# Antibody variants against a DUF1488 protein

The target is a bacterial DUF1488 domain-containing protein.

Target sequence: MNQAIIFTDREEWDPIRHGVVCMAQVNGFQIYCCVAAQTLSDRYGSAAEPEQYIALFRQHRWDLEDELEQAILDEAFEDDGWVVI

Starting antibody Fv, numbered sequentially along each chain: VH: QITLKESGPTLVKPTQTLTLTCTFSGFSNYDKNTAVSWIRQPPGKALEWLASIDYYFPGDNNPSLKSRLTVTKDTSKNQVVLTMTNMDPVDTATYYCARANGGLFRGNALDIWGQGTLVTVSS VL: DIQMTQSPSSLSTSVGDRVTITCRASQDISNLLAWYQQKPGKAPKLLIYAADNLESGVASRFSGSGSGTDFTFTISSLQPEDVATYFCQQSYGGTLTFGQGTKLEIK

The predicted pose of the binder on its target:
Amino acid sequence: MNQAIIFTDREEWDPIRHGVVCMAQVNGFQIYCCVAAQTLSDRYGSAAEPEQYIALFRQHRWDLEDELEQAILDEAFEDDGWVVI
Amino acid sequence: QITLKESGPTLVKPTQTLTLTCTFSGFSNYDKNTAVSWIRQPPGKALEWLASIDYYFPGDNNPSLKSRLTVTKDTSKNQVVLTMTNMDPVDTATYYCARANGGLFRGNALDIWGQGTLVTVSS
Amino acid sequence: DIQMTQSPSSLSTSVGDRVTITCRASQDISNLLAWYQQKPGKAPKLLIYAADNLESGVASRFSGSGSGTDFTFTISSLQPEDVATYFCQQSYGGTLTFGQGTKLEIK
């Protein structure tokens, strides 16, 4: 049985989680994902403003979504059901 | 204690716009994968989903009613607002807001419901 | 649009009897199905989520099963307080569709 994992093309900055939020659909389930601002800064260079973090996410979307997909496949969910990298 | 409560007019004339507010307490949009959904039920008939909205993204509407529905949020007031244009007598129903809990493997089931408000559309 | 067909539309049976209600989806919805109980004048109450998981605080006589397109809701031994209308609901892909309901009565 194949799991279909499809990311939406929507992303938003979340000041509370301090990261970029996106969503995946997994066999019809909606899974929220977050890429921490620290992760983006550590990997791709310093950023300070939400729009800069969003830009880094968009620029590296393919690689970031691959990681999020692998985390979903590995069932690396937080207690609240989010996937965070 | 988690609660949701619908408020707004109980009588609306045909062609008017209905505005309903859902006020909730006892949960935070940040704590869970939560959404607030609007559902209606005409007397003696099946439930119909109208719209849903969460903290992070713009709301989604039932495609069969999409041009008539707007759902918005005011997170500072723990409120979600449904607007439905061009009301007609067939829109007479009890309107509910409910919490969809999107926690791991719960399938967005509606675990907490408001008491509902009957909206009558009549001349 | 995903259609949910629920059967039977009404059912009358005796206290202590086993009750079975079914829902069929017009397409595969995985296990994204919930069951609700609704008493007259009240909001629906969630009983079963994700096809076969009992909601906290719900009596163990209620159960659900199925996946894909065919789902079953069971009351193992009907009690007087179980008189209500029961609905299934799908949530595949973030849309919500309800079955038309089953009105359960006691003979």

All structures and binding effects here are computed predictions, not measurements.

## Round 1: heavy Y56N/L104I

Heavy Y56 hydrogen-bonds to target D14 and rests against D14, V21, Y32 and W82, while heavy L104 meets target F77. Does Y56N/L104I strengthen binding?

No, predicted binding gets weaker, so the starting design remains the reference. The variant cannot be placed reliably on the target. Losing the aromatic ring may matter, but the two effects cannot be separated.

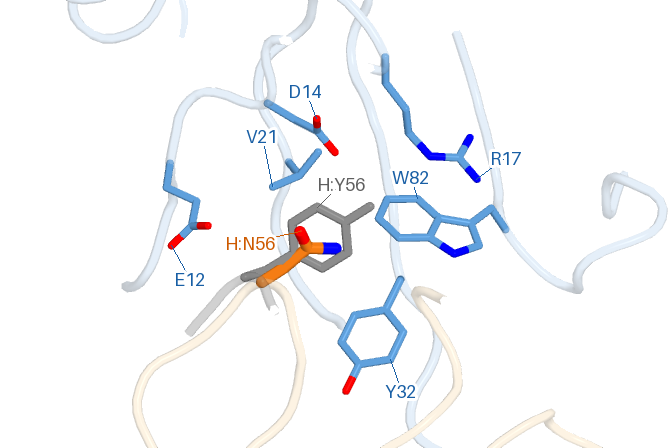
Heavy Y56N, with the old side chain gray, the new one orange, and target E12, D14, R17, V21, Y32 and W82 blue. These views use one predicted model apiece and draw its polar contacts as dashes; the description keeps to bonds found in a majority of the models.

## Round 2: light G94Y

Light G94, in CDR-L3, only grazes target G28 and Q30. Is the G94Y variant worse at binding than the reference?

Yes, it is predicted to be worse and is set aside. Its position on the target is uncertain. The loop may need glycine's flexibility or lack room for a ring.

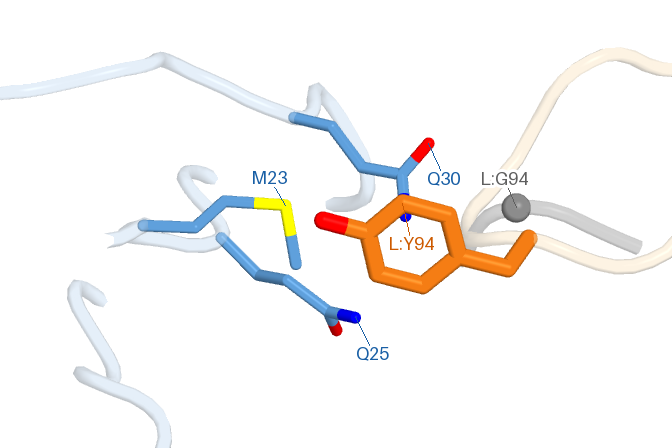
Light G94Y laid onto the reference pose, near target M23, Q25 and Q30.

## Round 3: heavy Y56F

In CDR-H2, heavy Y56 lies among target V21, Y32 and W82 and hydrogen-bonds to D14. Were the binder to carry Y56F, how would it fare?

Likely better, and this variant becomes the reference. Phenylalanine keeps the packing without the hydrogen bond. Heavy Y30 now touches and hydrogen-bonds to target D14, and the light G93 backbone bonds to target Q25. The ring seems to be what suits this largely hydrophobic patch, with the hydroxyl dispensable.

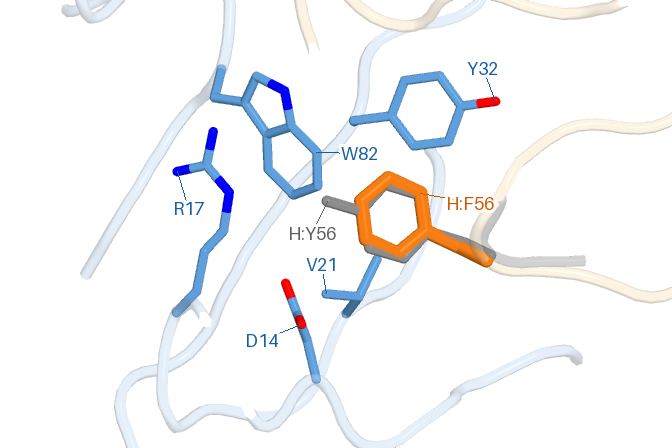
Heavy Y56F among target D14, R17, V21, Y32 and W82.

## Round 4: light L32V

Light L32, in CDR-L1, sits against target G28 and F29. Does L32V tend to improve or spoil binding?

It improves predicted binding greatly and is carried forward. Valine keeps both contacts, while heavy L104 gains target G81 and heavy F105 gains target F29 and I31. The shorter side chain may let CDR-H3 settle closer to this hydrophobic surface.

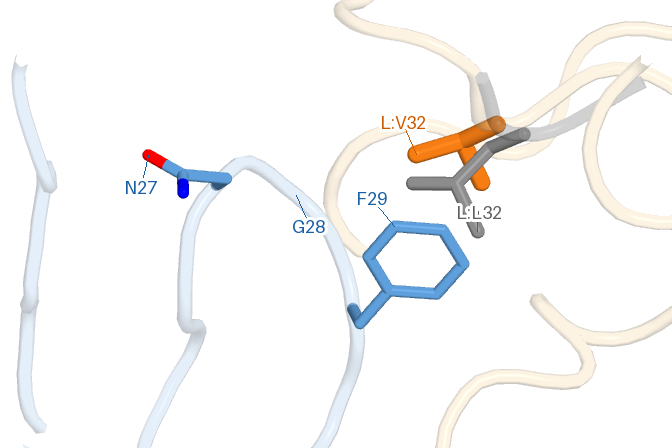
Light L32V beside target N27, G28 and F29.

## Round 5: heavy D54F/light S30R

Heavy D54 touches and hydrogen-bonds to target Y32, and light S30 lies against target N27. Does D54F/S30R strengthen binding?

No, modelled binding gets far weaker, and the reference stands. Heavy F54 contacts target M23 and Y32 without the hydrogen bond, light R30 still meets target N27, and heavy D60 loses its salt bridge to target R10. The lost polar bonds may outweigh the added packing, though neither substitution can be blamed alone.

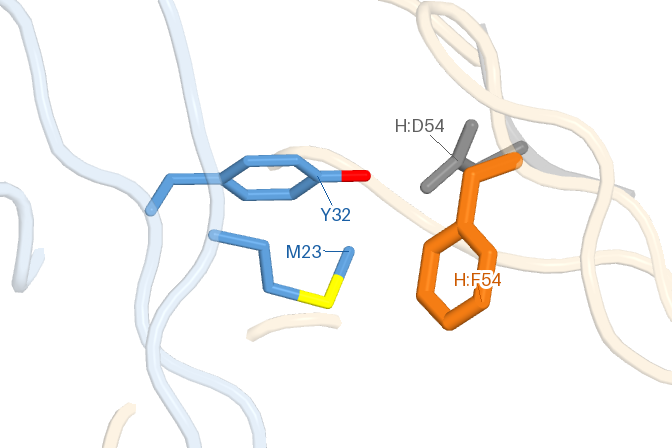
Heavy D54F beside target M23 and Y32.

## Round 6: heavy F105I/light G93W

Heavy F105 nestles against target F29, I31 and F77, while the light G93 backbone hydrogen-bonds to target Q25 and G28. Is F105I/G93W worse at binding than the reference?

Yes, far worse in the prediction, so it is dropped. No dependable binding arrangement emerges. Removing a well-packed ring or crowding a close backbone contact could each be responsible.

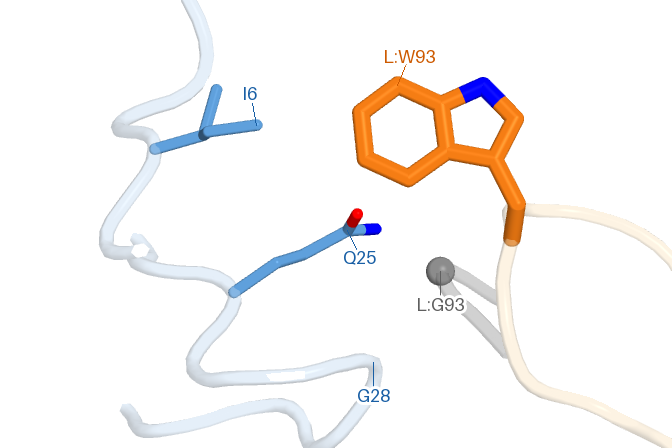
Light G93W with target I6, Q25 and G28.

## Round 7: heavy N33F/light N31R

Heavy N33 touches target Y32 and W82, hydrogen-bonding to the latter, and light N31 leans on target F29. How would a binder carrying N33F/N31R fare?

Likely better, and both substitutions join the reference. Heavy F33 retains only target Y32, and light R31 just brushes target F29. These contacts do not explain the gain, and neither change can claim it alone.

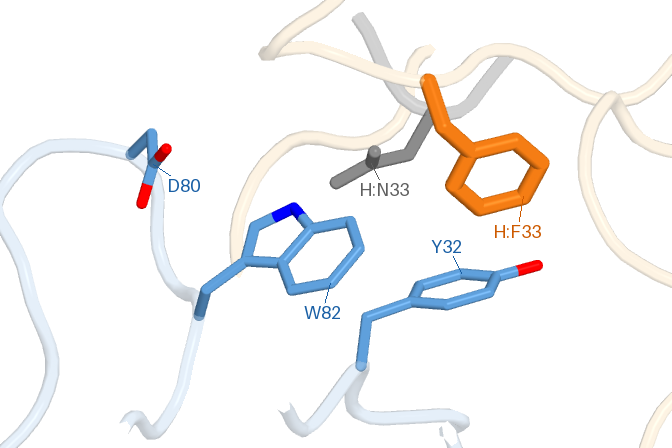
Heavy N33F near target Y32, D80 and W82.

## Round 8: heavy N108H

Heavy N108, in CDR-H3, hydrogen-bonds to target Q30. Does N108H tend to help or harm binding?

It is predicted to do neither, so asparagine stays. Histidine hardly reaches target Q30, which suggests that this hydrogen bond contributes little.

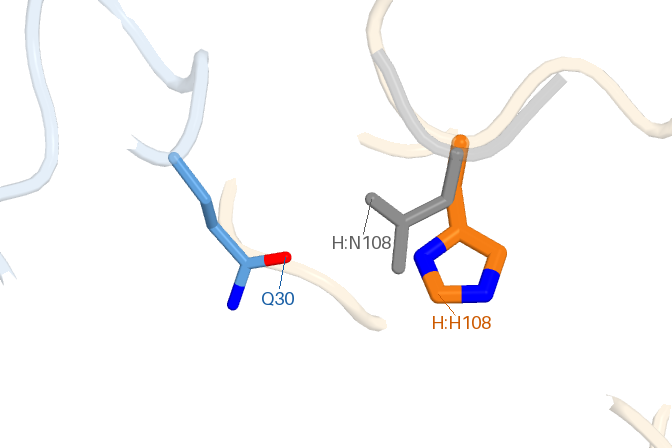
Heavy N108H beside target Q30.

## Round 9: light G93N

Light G93 holds target Q25 and G28 through backbone hydrogen bonds. Does G93N strengthen binding?

No, computed binding stays about the same, and glycine is kept. Asparagine preserves the bond to target G28 but trades the Q25 bond for packing, while light S30 gains a hydrogen bond to the target N27 backbone. These changes may offset each other.

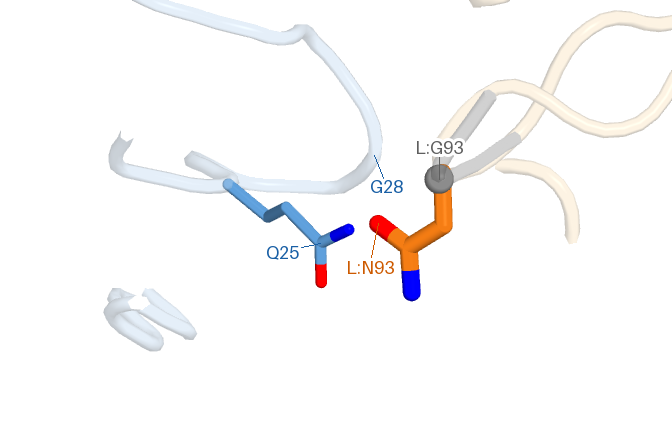
Light G93N beside target Q25 and G28.

## Round 10: heavy D31L

Heavy D31, in CDR-H1, skims target R17 and D80. Is the D31L variant a poorer binder than the reference?

Yes, it is expected to be poorer and is not kept. Leucine finds no lasting contact. Light R31 gains packing against target F29, but the salt bridge from heavy D60 to target R10 disappears. A hydrophobic side chain may be ill suited to this apparently exposed edge.

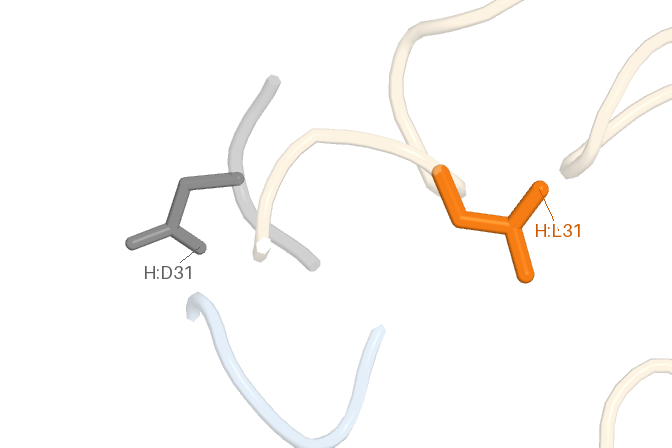
Heavy D31L, with the old binder laid onto the new pose.

## Round 11: heavy F57E

Heavy F57, in CDR-H2, spans target R10, E11, E12, V21, C22, M23 and Y32. Were the binder to carry F57E, how would it fare?

Likely far worse than the reference, which stands. Glutamate makes only backbone hydrogen bonds to target R10 and E12. Heavy F56 shifts from target D14 and W82 toward R10, E11 and E12. Lost packing is the probable cause, perhaps compounded by negative charge near the target's glutamates.

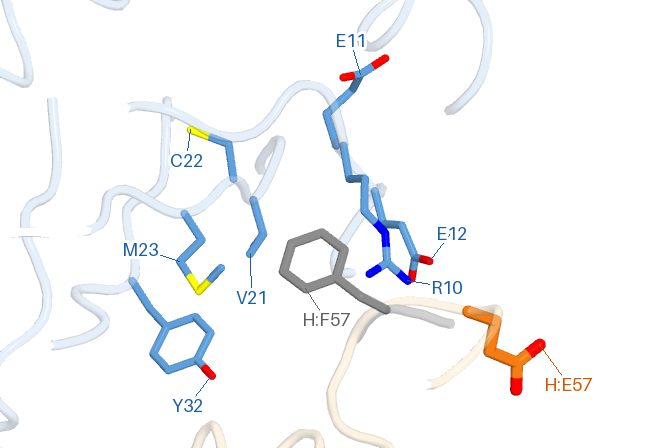
Heavy F57E with target R10 to E12, V21 to M23, and Y32.

## Round 12: heavy F57M

The heavy F57 ring covers target R10 to E12, V21 to M23, and Y32. Would F57M improve or spoil binding?

It spoils predicted binding badly and is discarded. Methionine keeps much of the patch but misses target E11 and M23. Heavy F56 loses target V21 and heavy D60 its salt bridge, although light S30 and R31 gain contacts with target N27 and F29, respectively. A flexible hydrophobic chain apparently cannot replace the flat ring.

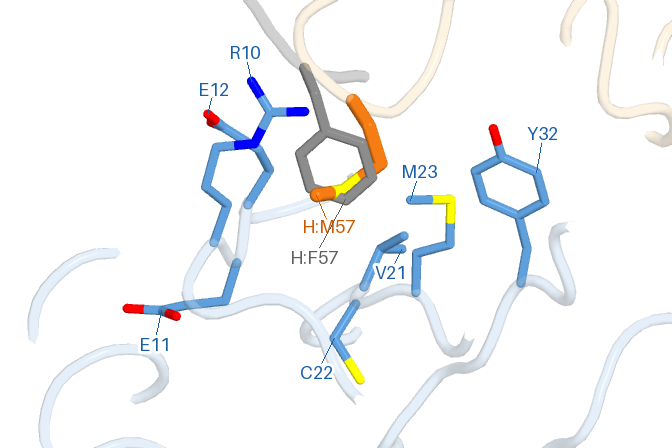
Heavy F57M with target R10 to E12, V21 to M23, and Y32.

## Round 13: heavy F33P

Heavy F33, in CDR-H1, rests on target Y32. Does F33P strengthen binding?

No, predicted binding is about the same, and phenylalanine stays. Proline touches both target Y32 and W82, so a compact nonpolar residue seems to serve as well as an aromatic one.

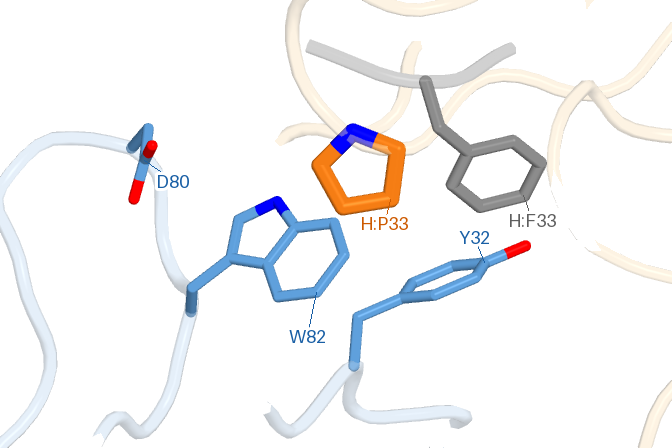
Heavy F33P near target Y32, D80 and W82.

## Round 14: heavy D31N

Heavy D31 makes only glancing contact with target R17 and D80. Is D31N worse at binding than the reference?

No, they are predicted to be comparable, and the reference is unchanged. Asparagine has no stable target partner, suggesting that neither the charge nor those faint contacts matter much.

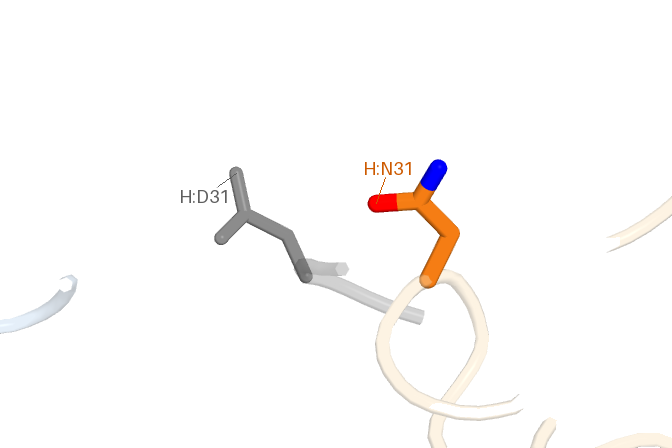
Heavy D31N, with the old binder overlaid on the new pose.

## Round 15: light Y92F

Light Y92, in CDR-L3, lies over target N27 and G28. How would the binder fare with Y92F?

Likely on par with the reference, which keeps tyrosine. Phenylalanine covers the same loop residues, so the ring probably does the work without needing the hydroxyl.

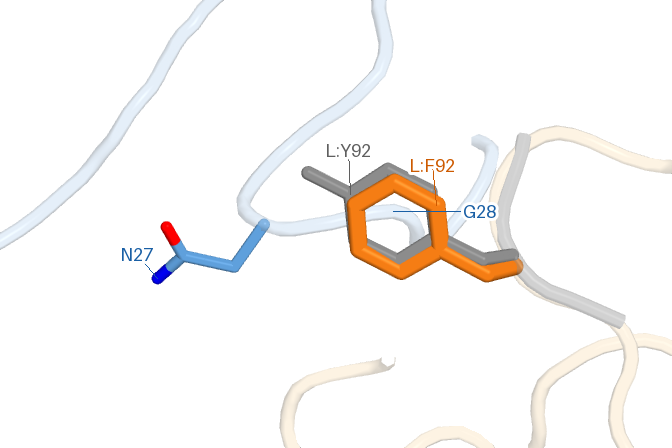
Light Y92F beside target N27 and G28.

## Round 16: heavy F57N

Heavy F57 presses against target R10 to E12, V21 to M23, and Y32. Does F57N tend to improve or spoil binding?

It tends to spoil modelled binding, so phenylalanine remains. Asparagine makes only backbone hydrogen bonds to target R10 and E12. Heavy F56 leaves target D14, Y32 and W82 for R10, while heavy Y55 takes up target Y32 and W82. This rearrangement may partly compensate for the missing ring.

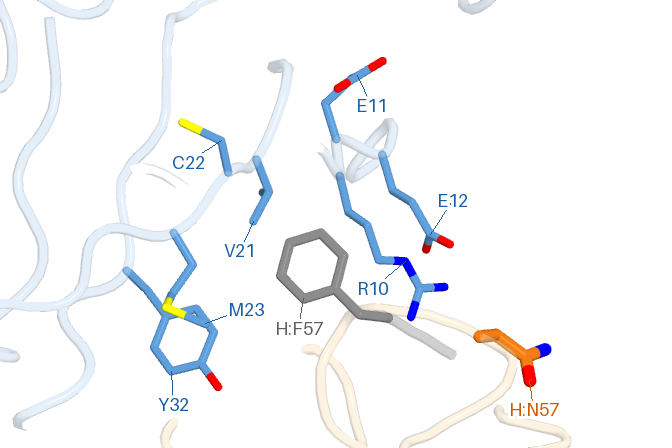
Heavy F57N with target R10 to E12, V21 to M23, and Y32.

## Round 17: heavy D31E

Heavy D31 sits just within reach of target R17 and D80. Does D31E strengthen binding?

No, expected binding stays about the same, and aspartate is retained. Glutamate forms no persistent contact despite its length. Alongside the asparagine and leucine results, this suggests that polarity matters here more than any particular partner.

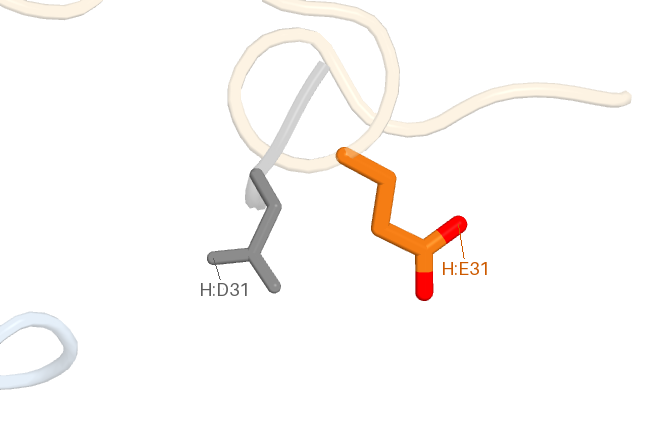
Heavy D31E, with the old binder superimposed on the new pose.

## What does this target want from a binder?

The best design is that of round 7, carrying heavy N33F/Y56F and light N31R/L32V. It is predicted to bind far better than the start, with a confidently modelled interface.

Final sequence: VH: QITLKESGPTLVKPTQTLTLTCTFSGFSNYDKFTAVSWIRQPPGKALEWLASIDYFFPGDNNPSLKSRLTVTKDTSKNQVVLTMTNMDPVDTATYYCARANGGLFRGNALDIWGQGTLVTVSS VL: DIQMTQSPSSLSTSVGDRVTITCRASQDISRVLAWYQQKPGKAPKLLIYAADNLESGVASRFSGSGSGTDFTFTISSLQPEDVATYFCQQSYGGTLTFGQGTKLEIK

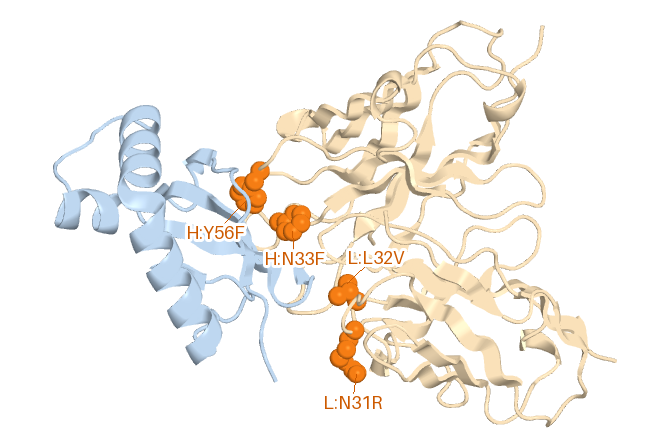
The final complex, with the target pale blue, the binder pale orange, and side chains that differ from the start as orange spheres.

The predictions favor neighboring phenylalanines in CDR-H2: heavy F56 against target D14, V21, Y32 and W82, and heavy F57 across target R10 to E12, V21 to M23, and Y32. Nearby, the hydrogen bond from heavy D54 to target Y32 and the salt bridge from heavy D60 to target R10 look worth preserving, though neither is tested alone.

Around target G28 and F29, they favor valine over leucine at light 32, with hydrophobic heavy L104 and F105 covering target V26, F29, I31, F77 and G81. Either tyrosine or phenylalanine serves at light 92, and glycine or asparagine at light 93 keeps the backbone bond to target G28. Heavy 33 accepts phenylalanine or proline, heavy 108 asparagine or histidine, and heavy 31 prefers a polar residue.

The predictions argue against removing the ring at heavy 57, placing leucine at heavy 31, or putting bulky tyrosine at light 94. They also disfavor heavy Y56N/L104I, heavy D54F/light S30R and heavy F105I/light G93W, each judged only as a pair.